Designing a minibinder for a DUF1285 protein

The target is a DUF1285 domain-containing protein from Alphaproteobacteria, possibly a single domain of it. Its site spans helix, strand and loop residues, mixing nonpolar surface with charged side chains.

Target sequence: MTQNLEEFDIHIASDGRWFHQGGEIKRPAIIKLFASVLSRDENGRYWLTTPVEKGEVTVEDAPFIITGLNSIHDVGEENPRLEMVDNVDRDFILGSGHPIFFKKDEKQGQTPYLRLNDGLTAKITRPVYYQLMDMVTHNSKGEMGVWSADEFIVLHT

Starting 85-residue minibinder: MLISKILAALRRNDKEALRKAFREMVKIFPPESEEEAEADLAILLEMREYLNDEDDEMDRILREEIDKLIEIYLRRIEAFRERRQ

Computed backbone of the complex, before any changes:
Amino acid sequence: MTQNLEEFDIHIASDGRWFHQGGEIKRPAIIKLFASVLSRDENGRYWLTTPVEKGEVTVEDAPFIITGLNSIHDVGEENPRLEMVDNVDRDFILGSGHPIFFKKDEKQGQTPYLRLNDGLTAKITRPVYYQLMDMVTHNSKGEMGVWSADEFIVLHT
Amino acid sequence: MLISKILAALRRNDKEALRKAFREMVKIFPPESEEEAEADLAILLEMREYLNDEDDEMDRILREEIDKLIEIYLRRIEAFRERRQ
């Protein structure tokens, strides 16, 4: 069955808000439900897939936003696990499975992002990034970064 | 589109339109195999995990309709399995 993009008309703005036909979707339950079935294909296009319909959605920047950071330090562990929280209350441990990467912007410099699952990403908010910068140290190569789950995650300024 | 009807009903707080959209969904796209039914059920179960809130009646209706779909898909899976016996 061929599904038409115009039938969904869903857009995810750069600040993480979702819109349908230009109207903001404000119900958290709906955003979380759609987040659970959002995917990104090999061509960088985004899709919502339900049992009855598949339709493309447009994404301005990243589909998700990292809004929180928790430092979890288990007893006996030398380094913490840094837990990133997105705008739909999902948790991701910063590390090789969910690394940080940066995109250049001529006006704003480098903007940090977290890789999620299956090619999805989340934009890291300034408050969270400043929390990371408070934890900064340098590795043996002189690179600036943070430790999470026994991995050193390089950060750029 | 059924997703568009659901979203429009939610935006308007139109309880009857929301229930009607889900009833139409059940009739239009039945799975053709046990494997399809199981894949659809997995999606519904994932969606259900995010519908624990009881903030208002529209949220409650949405949860109820997803629960009805889950039960329908469980029965569809059972029917496919019985046909294989």

All structures and outcomes here are computed predictions, and no binding has been measured. Each design makes substitutions in the parent, the best binder so far.

1. What happens with glutamate in place of Asp40 and phenylalanine in place of Leu62? Predicted binding is about the same, and the parent stays. Either acid rests against target Pro51. Phe62 packs against target Ile30 and Leu33, where leucine only grazes Ile30, but the added contact brings no evident gain.

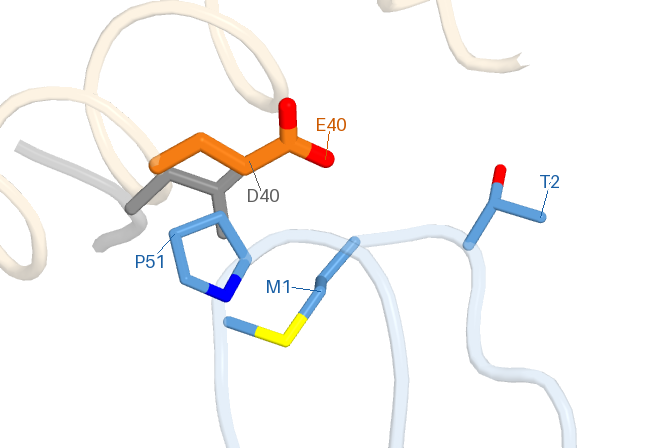
Glutamate in place of Asp40 near target Pro51, with the old side chain gray, the new one orange and target residues blue. These views use one predicted model apiece and draw its polar contacts as dashes; the text follows the consensus of the predictions, so the two can differ.

2. How does a design fare with phenylalanine in place of Leu10 and glutamate in place of Asp59? The calculation is indifferent, so neither is kept. Phe10 retains leucine's packing and adds a backbone hydrogen bond to target Arg27, while position 59 trades its salt bridge with that arginine for contact with target Ala29. Gains and losses may cancel.

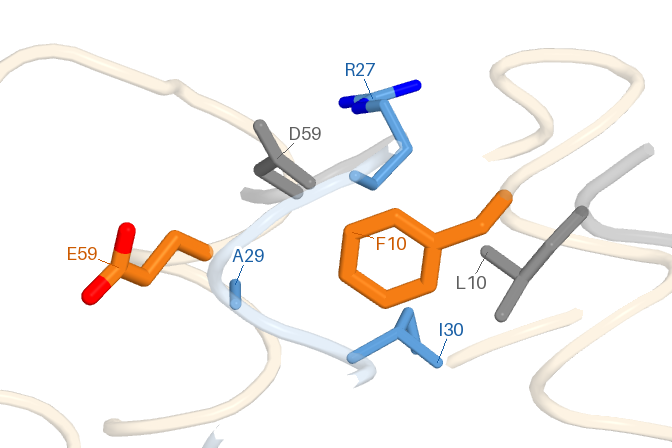
Phenylalanine in place of Leu10 and glutamate in place of Asp59, with target Arg27, Ala29 and Ile30.

3. What about glutamate in place of Met1 and leucine in place of Ile3? Predicted binding is weaker. Glu1 loses methionine's packing against target Glu7, Phe8 and Glu53, though it makes a backbone hydrogen bond to Glu53 as position 3 loses its own. Leu3 also exchanges target Thr50 for Phe34. An acid among acids may contribute to the decline.

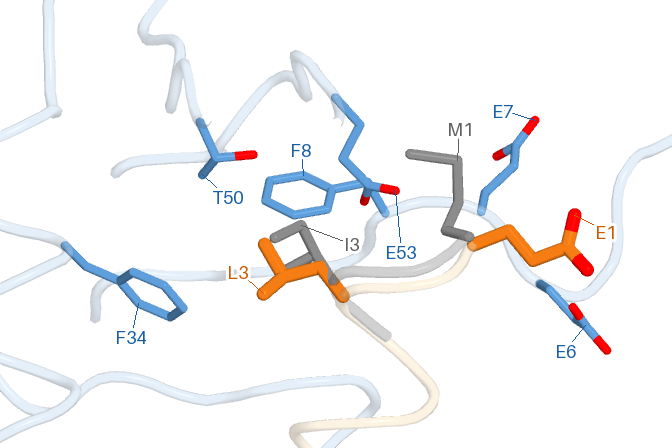
Glutamate in place of Met1 and leucine in place of Ile3, with target Glu7, Phe8 and Glu53.

4. What follows from arginine in place of Leu2 and tryptophan in place of Asp56? The pair is strongly disfavored by the calculation. In the parent, Leu2 makes a backbone hydrogen bond to target Glu53, and Asp56 pairs with target Arg27. Tryptophan cannot supply that salt bridge, but the new complex is too uncertain to reveal a cause.

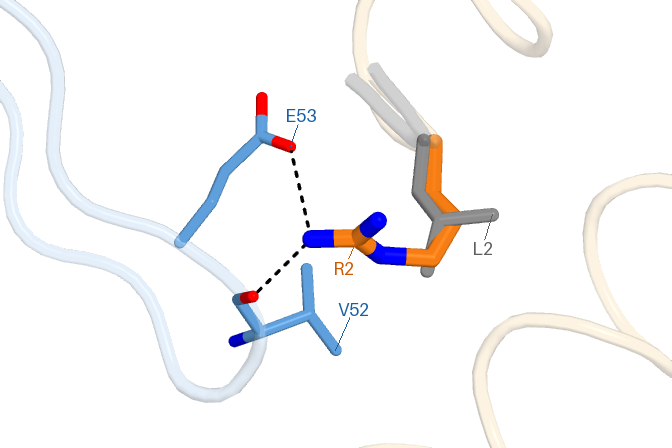
Arginine in place of Leu2, with target Val52 and Glu53.

5. How do arginine in place of Met1 and histidine in place of Asp59 compare with the parent? They are expected to hurt greatly, and the binder cannot be placed reliably. Losing methionine's packing around target Phe8, or the acid facing target Arg27, could contribute.

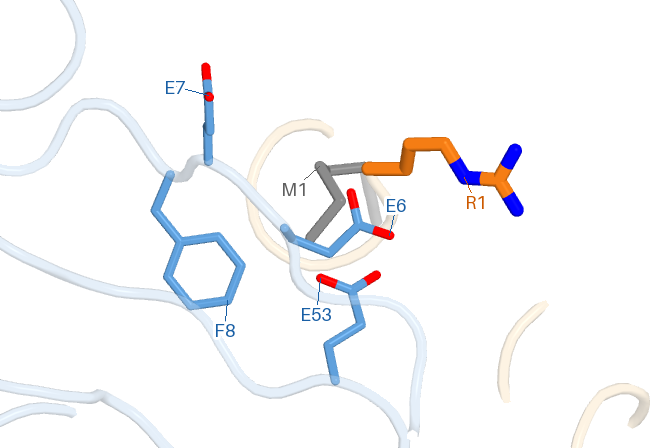
Arginine in place of Met1, with target Glu6, Glu7, Phe8 and Glu53.

6. What comes of isoleucine in place of Leu2 and aspartate in place of Asn13? Predicted binding is stronger, making this design the parent. Ile2 keeps the backbone hydrogen bond to target Glu53. In the loop after helix 1, Asp13 forms a salt bridge with target Arg27, which asparagine hardly reaches. That charge pairing is a plausible reason, although neither substitution is tested alone.

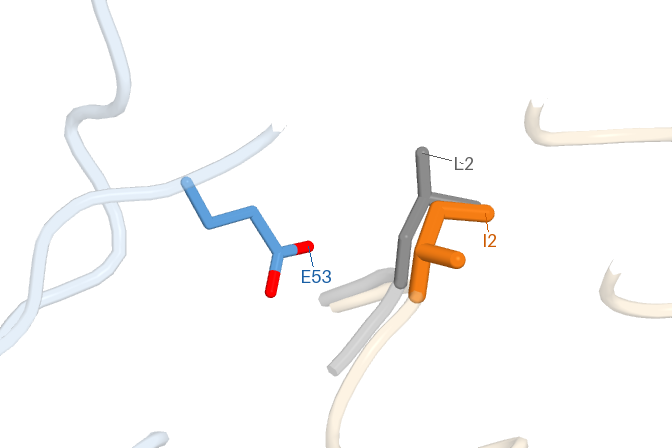
Isoleucine in place of Leu2, beside target Glu53.

7. What is the effect of valine in place of Ile3 and glutamate in place of Met58? Predicted binding is far weaker, with no dependable arrangement of the complex. The parent's Ile3 nestles among target Phe8, Phe34, Val52 and Glu53, while Met58 only brushes target Arg27. These contacts do not settle which substitution matters.

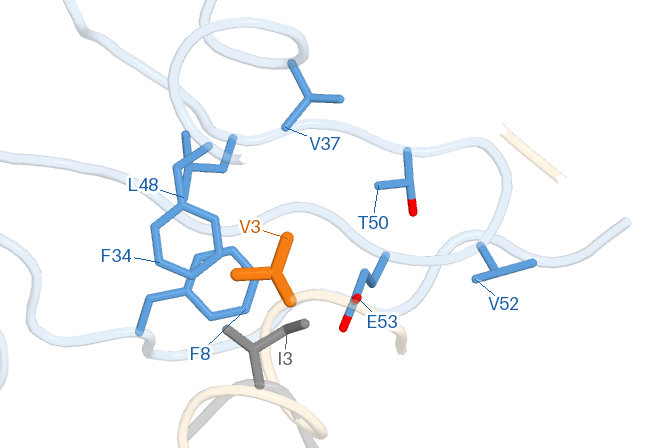
Valine in place of Ile3, with target Phe8, Phe34, Val52 and Glu53.

8. What if valine in place of Ile3 comes with asparagine in place of Glu46? The prediction hardly moves, and the parent stays. The smaller Val3 still reaches target Phe8 and Phe34, and Asn46 turns a glancing contact with target Ser36 into a hydrogen bond to its backbone. Valine seems tolerable, which points to Glu58, or the combination, in the previous design.

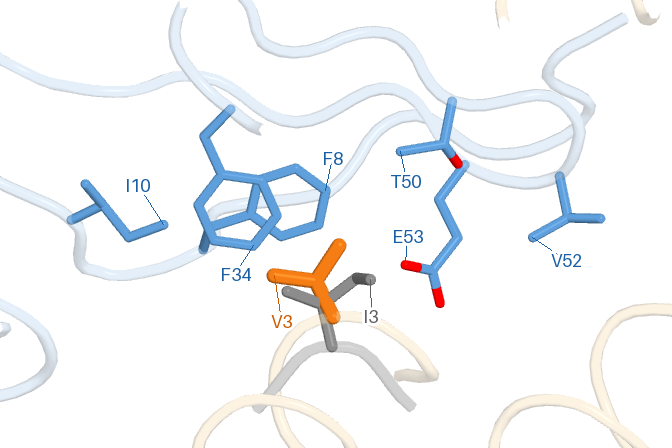
Valine in place of Ile3, with target Phe8, Ile10 and Phe34.

9. How does the binder respond to isoleucine in place of both Leu7 and Tyr50, glutamine in place of Arg11 and lysine in place of Ile28? The design is favored by the calculation and becomes the parent. Ile7 keeps leucine's contacts, and Ile50 stays against target Lys32 and Leu33. Gln11 gives up hydrogen bonding to target His20, instead bonding to the backbone of target Glu24 and lying against Ile25. Lys28 leaves target Val52, which binder Phe29 now meets. The benefit cannot be assigned to any one substitution.

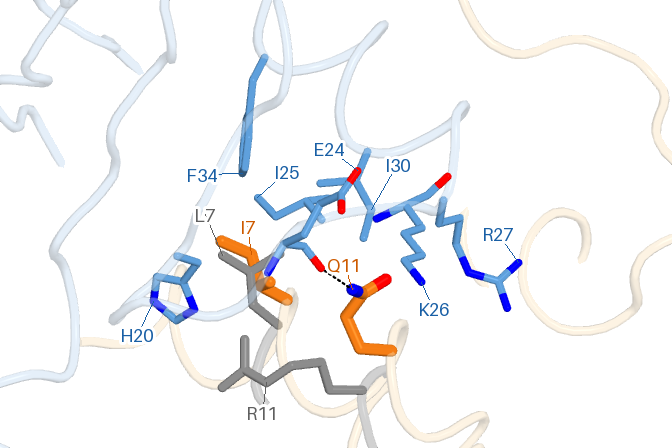
Isoleucine in place of Leu7 and glutamine in place of Arg11, with target His20, Glu24, Ile25 and Phe34.

10. What happens with phenylalanine in place of Ser4, glutamate in place of Asp40, histidine in place of Asn52 and threonine in place of Leu62? The calculation strongly disfavors the set and yields no trustworthy complex. Glu40 was tolerated earlier, and Asn52 has no lasting target contact. Likelier causes are the loss of serine's hydrogen bond to target His20 or leucine's packing against target Leu33.

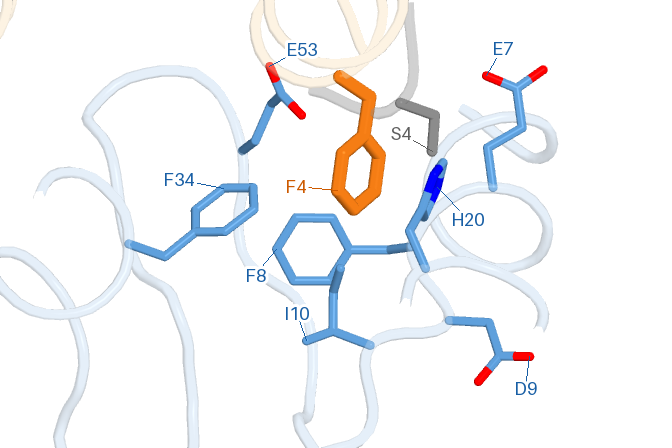
Phenylalanine in place of Ser4, with target Phe8, Ile10 and His20.

11. What about asparagine in place of Gln11 and glutamate in place of Leu62? Predicted binding is much weaker, and the binder's position is unresolved. The shorter amide may fall short of target Glu24 and Ile25, while glutamate would put a charge where leucine meets the nonpolar target Leu33.

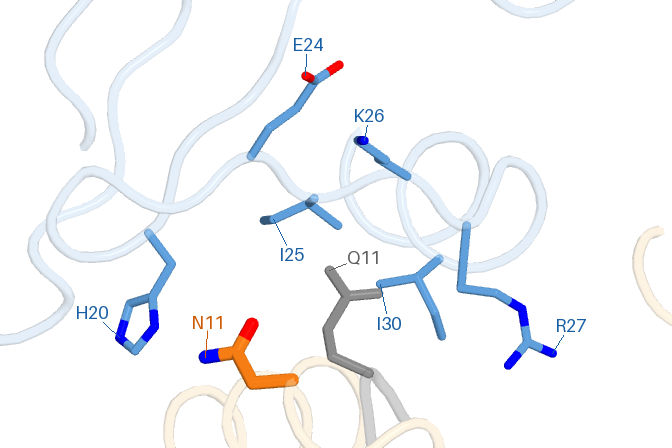
Asparagine in place of Gln11, with target Glu24 and Ile25.

12. What results from glycine in place of Ser4, tryptophan in place of Phe29, alanine in place of Ile43 and glutamine in place of Leu62? Together they are expected to hurt badly. Trp29 still meets target Val52, but Gly4 loses the hydrogen bond to target His20, Ala43 loses contact with target Pro51 and Gln62 scarcely reaches target Leu33. These losses probably add up.

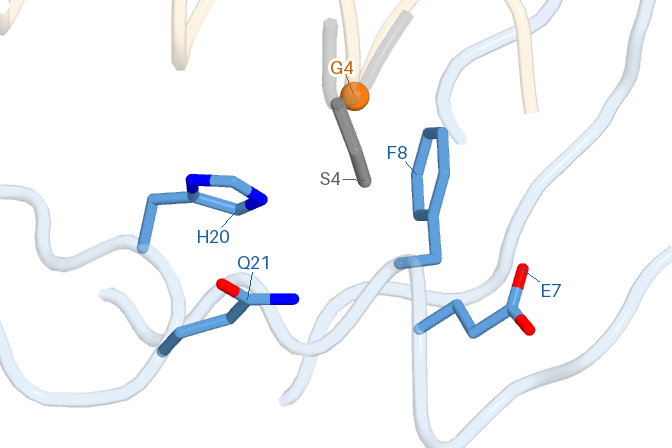
Glycine in place of Ser4, with target His20 and Gln21.

13. How do arginine in place of Asp13 and aspartate in place of Glu46 fare? The design is disfavored by the calculation. The salt bridge from position 13 to target Arg27 gives way to neighboring positive charges, and the shorter Asp46 slips away from target Ser36. Repulsion is a likely contributor, consistent with design 6.

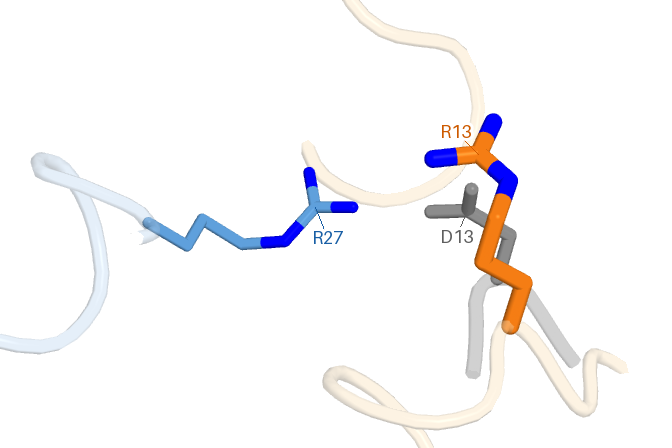
Arginine in place of Asp13, beside target Arg27.

14. What comes of valine in place of Ile3 with phenylalanine in place of Met25? Predicted binding is essentially unchanged, so neither is carried forward. Val3 keeps target Phe8 and Phe34 but loses Thr50 and Val52. The ring of Phe25 covers target Pro51 as well as Val52, perhaps compensating.

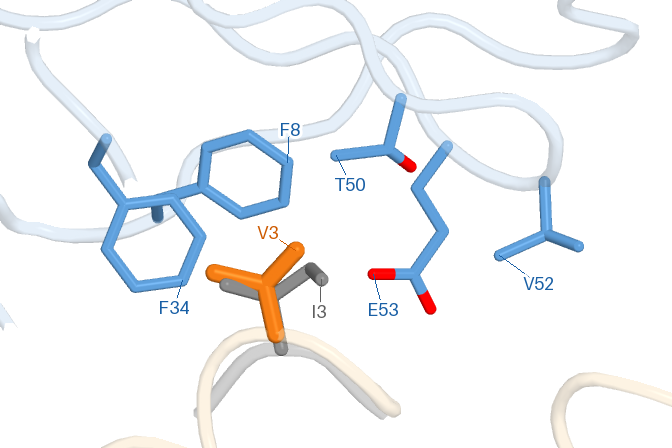
Valine in place of Ile3, with target Phe8, Phe34, Thr50 and Val52.

15. What follows from serine in place of Met1 and phenylalanine in place of Asp59? The pair is expected to help, and this design becomes the parent. Ser1 stays against target Phe8, meets Glu6 and hydrogen bonds to Glu53. In helix 4, Phe59 exchanges a salt bridge for packing against target Arg27, Ala29 and Ile30. With binder Asp13 and Asp56 still pairing with the arginine, a ring may be more useful here than another acid, though its effect is not isolated.

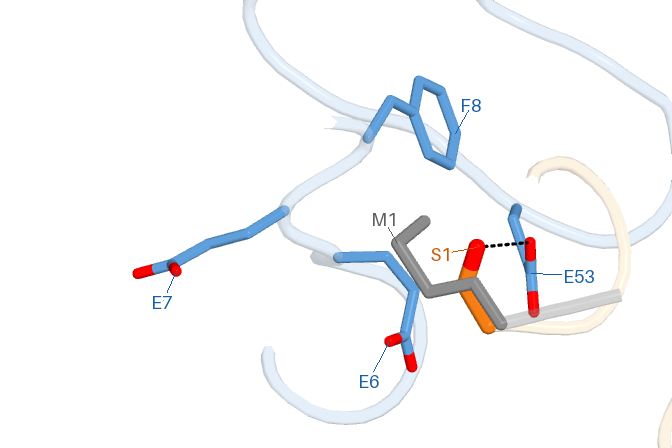
Serine in place of Met1, with target Glu6, Phe8 and Glu53.

16. What is the effect of tyrosine in place of Leu51 and isoleucine in place of Phe59? Predicted binding is weaker. Position 51 shifts from target Leu33 to Ala29, and Ile59 no longer reaches target Ile30. Poorer coverage of these larger nonpolar side chains may explain the decline.

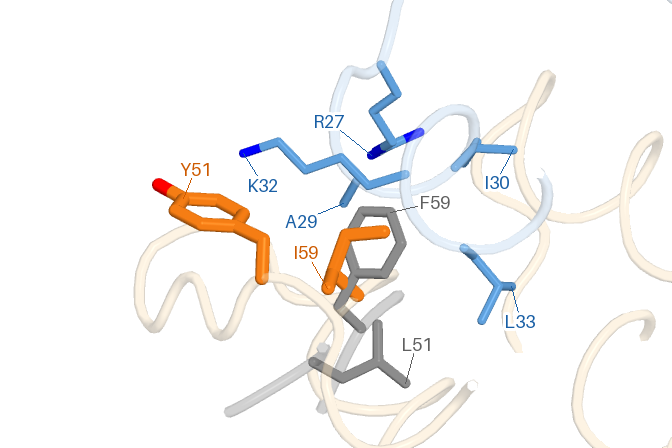
Tyrosine in place of Leu51 and isoleucine in place of Phe59, with target Ala29, Ile30 and Leu33.

17. How does a design fare with tryptophan in place of Ser4 and serine in place of Ala8? It is disfavored by the calculation. Trp4 leans on target His20 without serine's hydrogen bond, and both Ser8 and binder Ile7 are now out of contact with that histidine. The bulky ring may disturb how helix 1 sits.

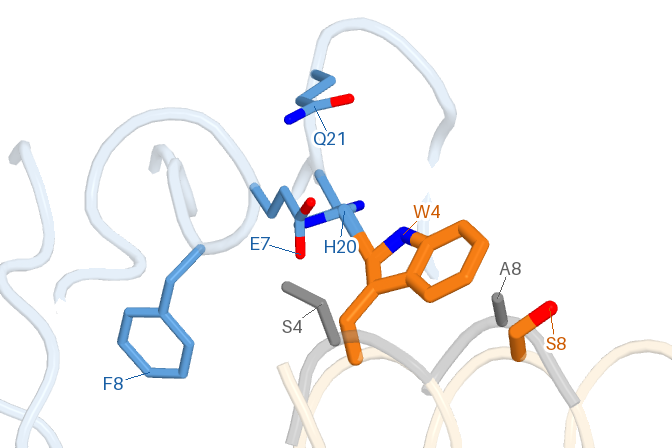
Tryptophan in place of Ser4 and serine in place of Ala8, with target Phe8 and His20.

Design 15 is the best overall, with a confidently modelled interface and far stronger predicted binding than the start. It carries Ser1, Ile2, Ile7, Gln11, Asp13, Lys28, Ile50 and Phe59.

Final sequence: SIISKIIAALQRDDKEALRKAFREMVKKFPPESEEEAEADLAILLEMREILNDEDDEMFRILREEIDKLIEIYLRRIEAFRERRQ

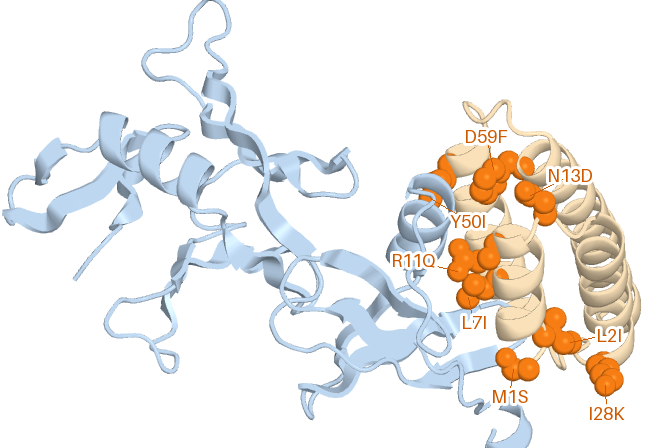
The final complex, with the target pale blue, the binder pale orange and side chains that differ from the start as orange spheres.

Because substitutions come in groups, preferences at single positions are inferences. At the binder's N-terminus and along helix 1, the predictions favor branched nonpolar side chains at 3 and 7 against target Phe34, with Ser1 and the backbone of 2 and 3 hydrogen bonding to target Glu53. They also favor a small hydrogen-bonding serine at 4 for target His20, and glutamine at 11 against target Ile25.

Around target Arg27, they favor acids at binder positions 13 and 56 and an aromatic ring at 59, which joins binder Leu10 on target Ile30. Nonpolar side chains carry much of the rest: binder position 25 on target Val52, positions 43 and 44 on target Pro51, and positions 47, 50 and 51 on target Leu33.

The predictions argue against designs with a charge at binder position 1, glycine or a bulky ring at 4, a positive charge at 13, a trimmed side chain at 43, no acid at 56, glutamate at 58 or a polar side chain at 62.